# Side-chain changes in a nanobody directed at Desulfurella CutA

The nanobody covered a largely helical surface of the divalent-cation tolerance protein CutA from Desulfurella. One helix presented glutamates, an arginine, an asparagine and a tyrosine, and a second contributed a pair of leucines. All structures and binding outcomes were computed predictions, and none was measured experimentally.

Target sequence: MSDFVIILTTSDKKETLERIANYLVEQRLAACCQIIGLIESFYIYEGKFEHTDEYLCIIKTHSSLYNKVESAIKLLHNYKTPEIVEIDIQKLNLDYLKWMKEILNI

Starting nanobody: DVQLVESGGGLVQPGGSLRLSCVASGFTFSRSIMGWVRQAPGKGLEWVSDIYRAGRAYYADSVKGRFAISRDNAKNTLYLQMNRLKPEDTAVYYCARHSLEFLLRLARGEPIAGQGTQVTVSS

Folding the sequences together gives this model.
Amino acid sequence: MSDFVIILTTSDKKETLERIANYLVEQRLAACCQIIGLIESFYIYEGKFEHTDEYLCIIKTHSSLYNKVESAIKLLHNYKTPEIVEIDIQKLNLDYLKWMKEILNI
Amino acid sequence: DVQLVESGGGLVQPGGSLRLSCVASGFTFSRSIMGWVRQAPGKGLEWVSDIYRAGRAYYADSVKGRFAISRDNAKNTLYLQMNRLKPEDTAVYYCARHSLEFLLRLARGEPIAGQGTQVTVSS
Repeated sequence: MSDFVIILTTSDKKETLERIANYLVEQRLAACCQIIGLIESFYIYEGKFEHTDEYLCIIKTHSSLYNKVESAIKLLHNYKTPEIVEIDIQKLNLDYLKWMKEILNI
Repeated sequence: DVQLVESGGGLVQPGGSLRLSCVASGFTFSRSIMGWVRQAPGKGLEWVSDIYRAGRAYYADSVKGRFAISRDNAKNTLYLQMNRLKPEDTAVYYCARHSLEFLLRLARGEPIAGQGTQVTVSS
């Protein structure tokens, strides 16, 4: 089990995710951010079934940085209650692990 | 000592233009994310624009297409070109070095250090 994680967040505005990604990488809070879209999101909100188009940002970082990443996402996000989900990385190849440690200065 | 000195504000009629400057010292300007925030009378702080190391810029919806942020790393100077000014743009404008602390202060409406520069758009 590595101490590295993927953090997911979504937005209906690609530019919001671009700003988050740029911030996280430039501040060395993430080694890599990838934006996927369009995606379709299905959920219930305030008793209504919602179907919306969004973008997904995939953030690769170390678990020790989660709180800083969460704070940055919340502060830069266009939603009041953004999705922020952490997923543990069980395995990653050694060359990529070494690169991530180097970028994150860990 | 970190110092950020804003200038270039003034009184201008609606539709006019102004160019704000911010001279920075005490940190590595070329490696910093820089930005502008403003505070209108009786209102909280509002983010206006930021510019990243490689020159990628982002804008609040209220100014997109009218304002242009730029930087001159050789002069340690940040600029904001403001065109087609509206009365709603009336505010004190502050430049800032972007950081998690800055983002927290912005979200909490806490004071930004420095004098800022006053922009007044009035008939």

Residues were numbered sequentially along each chain, without an antibody numbering scheme. Each trial was made on the current lead and compared with it, and a change was carried forward only where stated.

## The leucine patch

Trial 1 made L103F, replacing a binder leucine that rested against target Tyr23, Leu75 and Leu76. The variant scored level with the starting design. Phe103 met the same residues, suggesting that the patch had room for a ring.

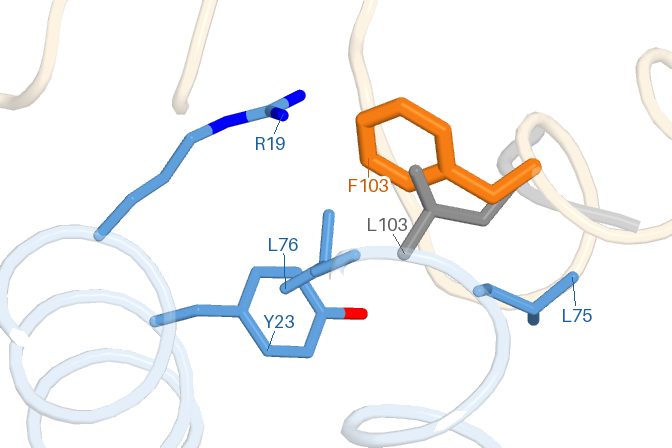
L103F is shown with the old side chain in gray, the new one in orange, and target Arg19, Tyr23, Leu75 and Leu76 in blue. These views use one predicted model apiece and draw its polar contacts as dashes; the text follows the consensus of the predictions, so the two can differ.

In trial 2, L104K placed a charge where the binder's leucine had touched target Leu75. The change was predicted to be harmless but brought no gain. Lys104 only grazed target Ser71 and Leu75, so the original contact probably contributed little.

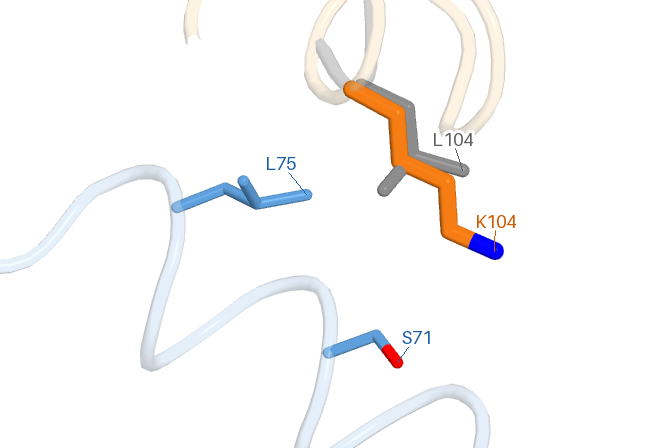
L104K is shown beside target Ser71 and Leu75.

## The charged helix

Trial 3, Y58F, removed the hydroxyl from a binder tyrosine that lay against target Glu15, Glu18 and Arg19 and hydrogen-bonded to Asn22 and the Glu18 backbone. The variant was predicted to bind better and became the current lead. Phe58 kept the packing without either hydrogen bond, which may not have repaid the cost of drawing the hydroxyl out of water.

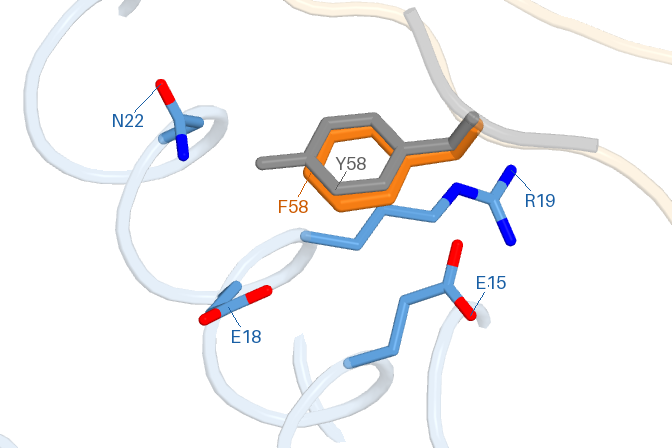
Y58F is shown with target Glu15, Glu18, Arg19 and Asn22.

Binder Asp50 formed a salt bridge with target Arg19, and trial 4 neutralized it with D50Q. This design scored far below the current lead. No reliable binding pose emerged, consistent with a need for negative charge opposite the arginine.

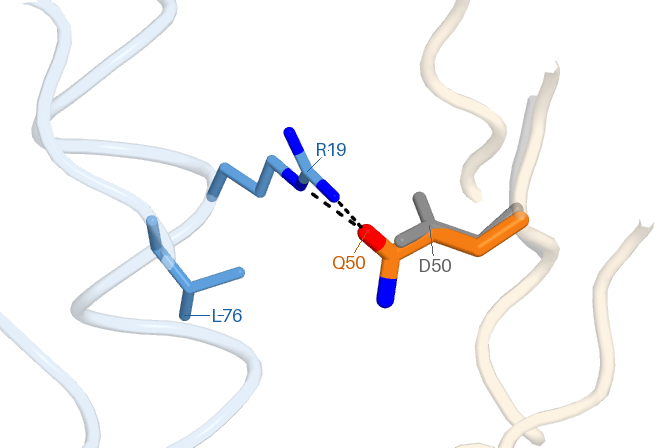
D50Q is shown with target Arg19 and Leu76.

Trial 5 introduced I33L at a binder residue that contacted target Tyr23 and Gln27 in the current lead. The change was predicted to be harmful. Leu33 retained only the Tyr23 contact, so the branching of isoleucine apparently fitted this spot better.

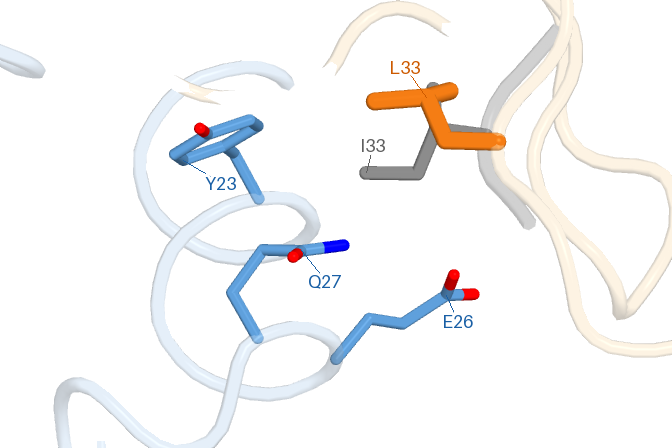
I33L is shown near target Tyr23, Glu26 and Gln27.

In trial 6, D50E lengthened the binder acid paired with target Arg19. The variant scored above the current lead and replaced it. Glu50 kept the salt bridge and also packed against Arg19, while binder Tyr52 lost its contact with that arginine. The extra methylene probably improved the fit while preserving the charge that glutamine lacked.

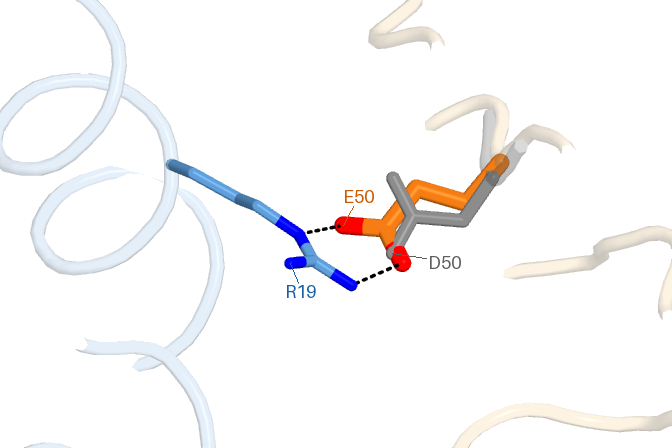
D50E is shown opposite target Arg19.

Trial 7, F58W, enlarged the binder ring that now touched target Glu15, Glu18, Arg19 and Asn22. The design was predicted to bind worse. Trp58 missed Asn22, and binder Glu50 no longer packed against Arg19, suggesting that the indole was too bulky for the site.

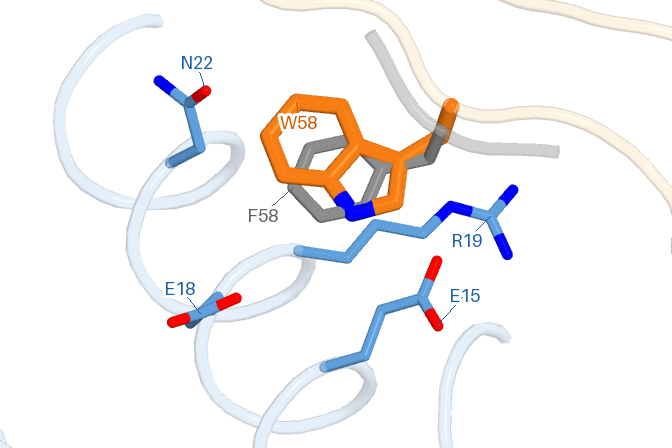
F58W is shown with target Glu15, Glu18, Arg19 and Asn22.

Trial 8 exchanged the same ring, with the same target partners, for a flexible chain through F58M. It scored below the current lead. Met58 lost target Asn22, binder Tyr52 left target Tyr23, and the salt bridge from binder Arg56 to target Glu18 disappeared. Binder Asp61 also approached the like charge of target Glu15. New polar bonds from binder Arg53 to target Glu26 evidently did not compensate, and a rigid ring may have helped hold the interface in register.

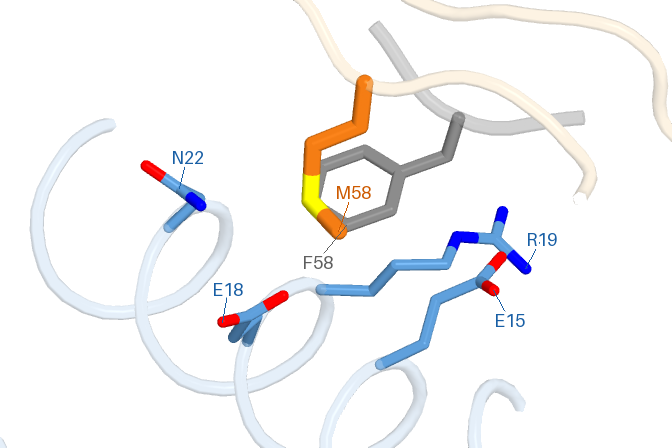
F58M is shown against target Glu15, Glu18, Arg19 and Asn22.

## Around target Leu75 and Tyr23

Trial 9 applied L104M to the binder leucine adjoining target Leu75. Predicted binding was essentially unchanged. Met104 made the same contact, and together with the lysine result this pointed to a tolerant position.

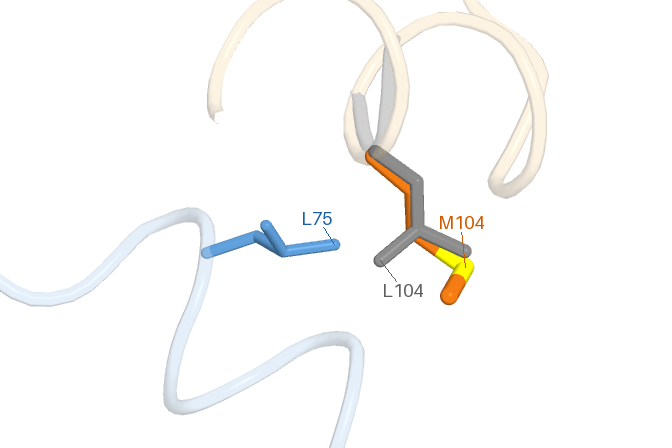
L104M is shown beside target Leu75.

Trial 10 repeated L103F, now alongside Y58F+D50E, with binder Leu103 still touching target Tyr23, Leu75 and Leu76. The change was predicted to be helpful and was carried forward. Phe103 had the same partners, so the contacts did not explain the difference from trial 1. The intervening changes may have subtly altered how the ring was seated.

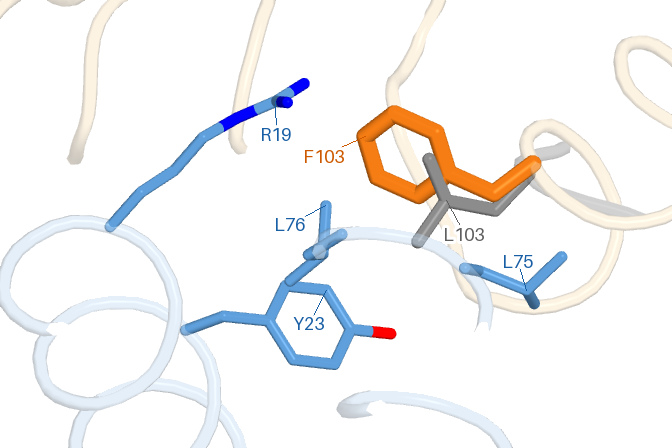
L103F is shown among target Arg19, Tyr23, Leu75 and Leu76.

In trial 11, Y52F took the hydroxyl from a binder ring lying along target Asn22, Tyr23 and Glu26. The variant scored about the same as the current lead. Phe52 kept those contacts, and shifts elsewhere may have cancelled out. Binder Glu50 engaged target Tyr23 and binder Arg53 gained a salt bridge to Glu26, whereas the backbone hydrogen bonds to Glu26 vanished and binder Ile33 lost target Gln27.

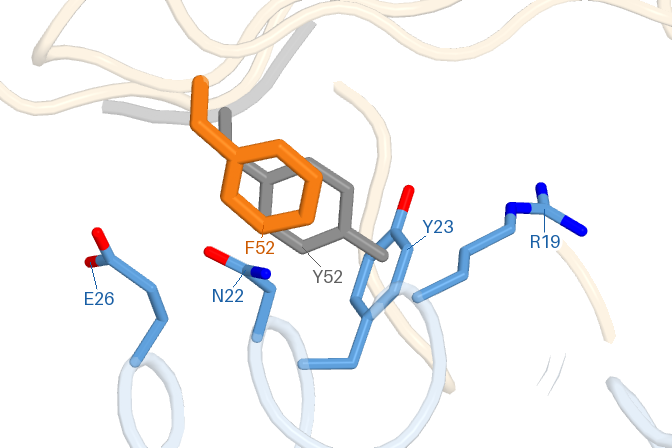
Y52F is shown with target Arg19, Asn22, Tyr23 and Glu26.

## Contacts across both helices

Trial 12, F58N, put a small amide in place of the binder ring covering target Glu15, Glu18, Arg19 and Asn22. The nanobody was predicted to bind far worse and could not be placed on the target with confidence. Although these target residues were polar, their carbon portions seemed to call for a nonpolar partner.

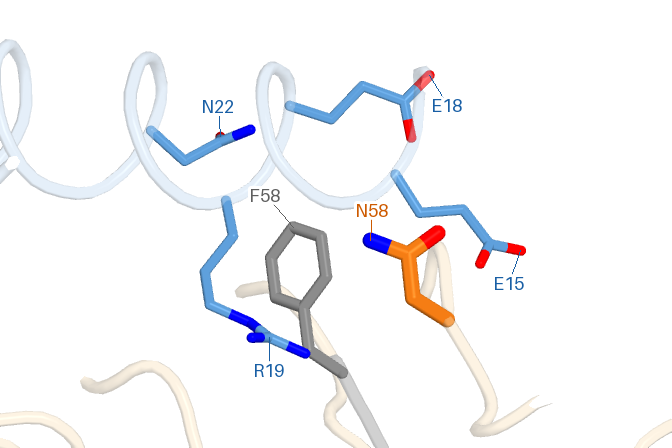
F58N is shown with target Glu15, Glu18, Arg19 and Asn22.

Binder Ala54 hydrogen-bonded through its backbone to target Glu26, and trial 13 changed it by A54R. The predicted effect was neutral. Arg54 kept that bond and added a salt bridge to Glu26, whose benefit was perhaps offset by immobilizing a long, well-hydrated side chain.

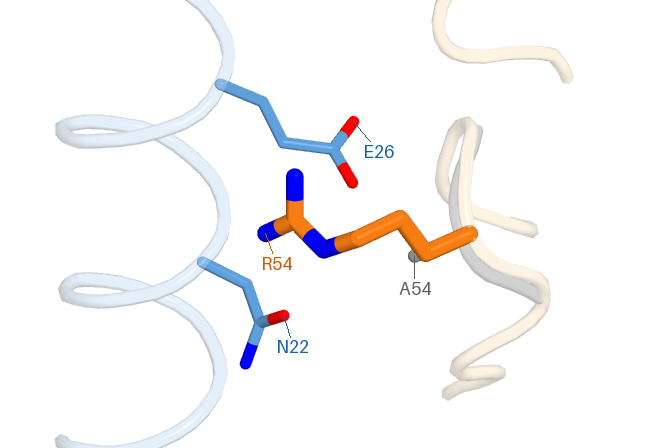
A54R is shown near target Asn22 and Glu26.

In trial 14, F103I replaced the binder ring set against target Tyr23, Leu75 and Leu76. The change was predicted to be very harmful, and no dependable pose was obtained. Since both leucine and phenylalanine had been accommodated, the likely problem was that isoleucine branched close to the backbone.

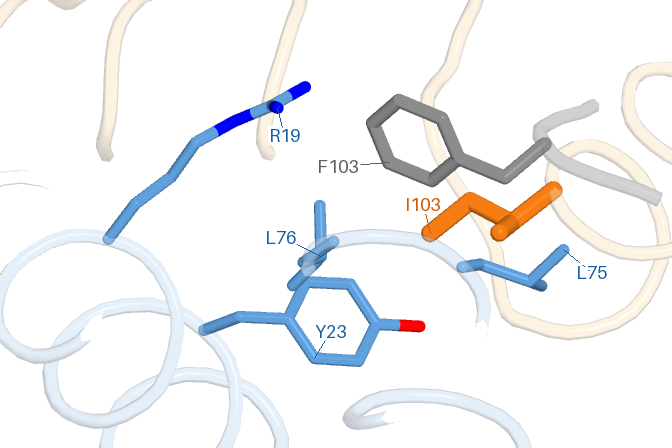
F103I is shown with target Arg19, Tyr23, Leu75 and Leu76.

Trial 15 made L100F at a binder leucine that touched target Ser71 and Ala72 and hydrogen-bonded through its backbone to target Tyr23. The variant scored below the current lead. Phe100 preserved the bond and the Ser71 contact but lost Ala72, possibly because the ring could not settle as closely against the helix.

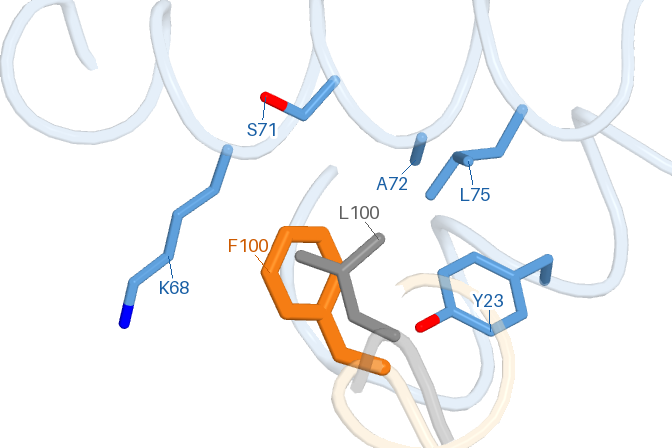
L100F is shown with target Tyr23, Lys68, Ser71, Ala72 and Leu75.

## The target's glutamates

Trial 16, R56D, reversed the charge of the binder residue that formed a salt bridge with target Glu18. Much worse binding was predicted. Asp56 lost the bridge and instead touched and hydrogen-bonded to target Asn22. Repulsion from target Glu15 and Glu18 may have compounded the loss.

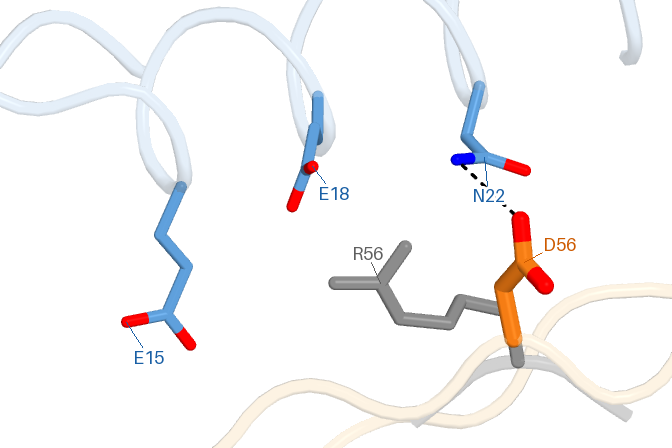
R56D is shown near target Glu15, Glu18 and Asn22.

In trial 17, F58Y returned the hydroxyl to the binder ring contacting target Glu15, Glu18, Arg19 and Asn22. This design scored far below the current lead. Tyr58 regained its original hydrogen bonds but no longer packed against Asn22, and binder Ala54 lost its backbone bond to target Glu26. As in trial 3, the site appeared to prefer a plain phenyl ring.

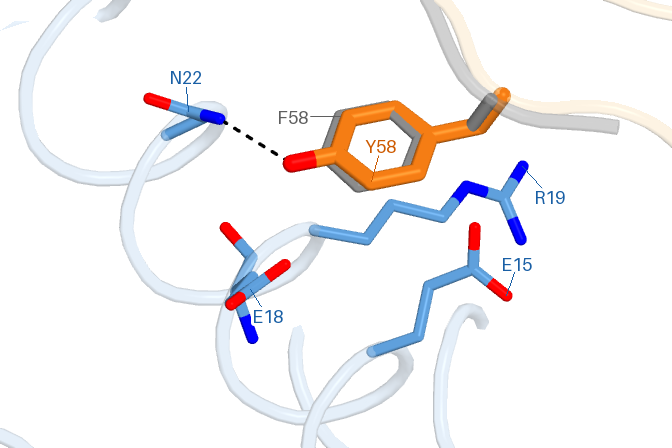
F58Y is shown with target Glu15, Glu18, Arg19 and Asn22.

Trial 18 introduced R53I where the binder's arginine leaned on target Glu26 and bonded to it through the backbone. The variant was predicted to bind better and was kept. Ile53 made the same contacts, which left the gain unexplained. Arg53 had formed no salt bridge in the preceding lead, so a shorter, stiffer chain may have supplied the packing at less cost.

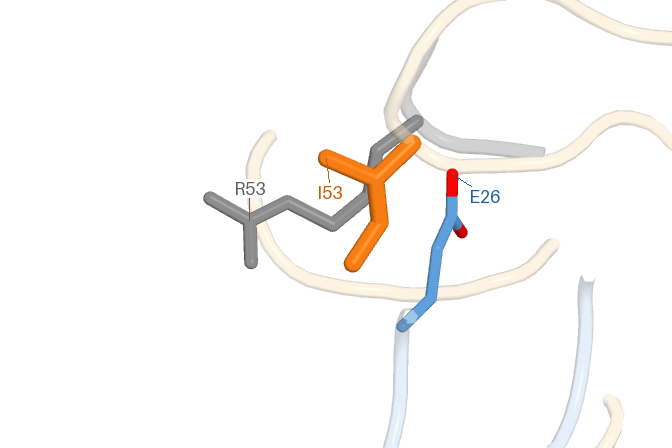
R53I is shown beside target Glu26.

## The interface as a whole

The best design carried D50E+R53I+Y58F+L103F. It was predicted to bind far better than the starting nanobody, with a confidently modelled interface.

Final nanobody: DVQLVESGGGLVQPGGSLRLSCVASGFTFSRSIMGWVRQAPGKGLEWVSEIYIAGRAFYADSVKGRFAISRDNAKNTLYLQMNRLKPEDTAVYYCARHSLEFFLRLARGEPIAGQGTQVTVSS

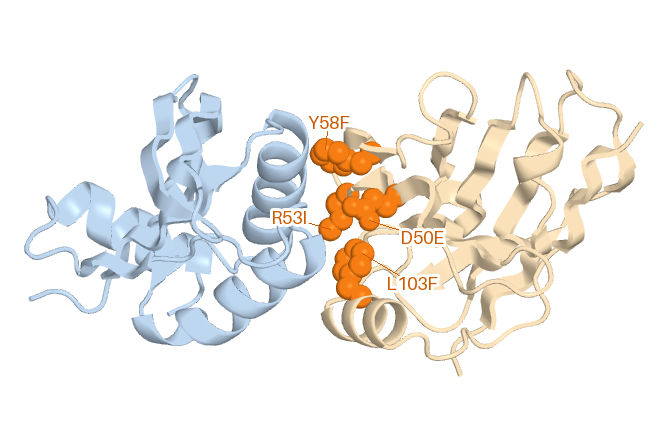
The final complex is shown with the target in pale blue, the binder in pale orange, and side chains that differ from the start as orange spheres.

The predictions favored charge complementarity along the charged helix. This meant an acid at binder position 50, preferably glutamate, facing target Arg19, and arginine at binder position 56 facing target Glu18. Binder Asp61 and Lys64 also paired with target Lys13 and Glu15, and binder Trp47 lay against Arg19, although these positions were never varied.

For packing, the predictions favored specific shapes: binder Phe58 across the charged helix, Phe103 on the target's tyrosine and leucines, Ile33 and Leu100 nearby, and Ile53 beside target Glu26. Binder positions 52, 54 and 104 tolerated the changes tried. The predictions argued against neutralizing position 50, reversing the charge at 56, departing from phenylalanine at 58, or using leucine at 33, phenylalanine at 100 or isoleucine at 103. An added hydrogen bond or salt bridge was not in itself enough to improve predicted binding.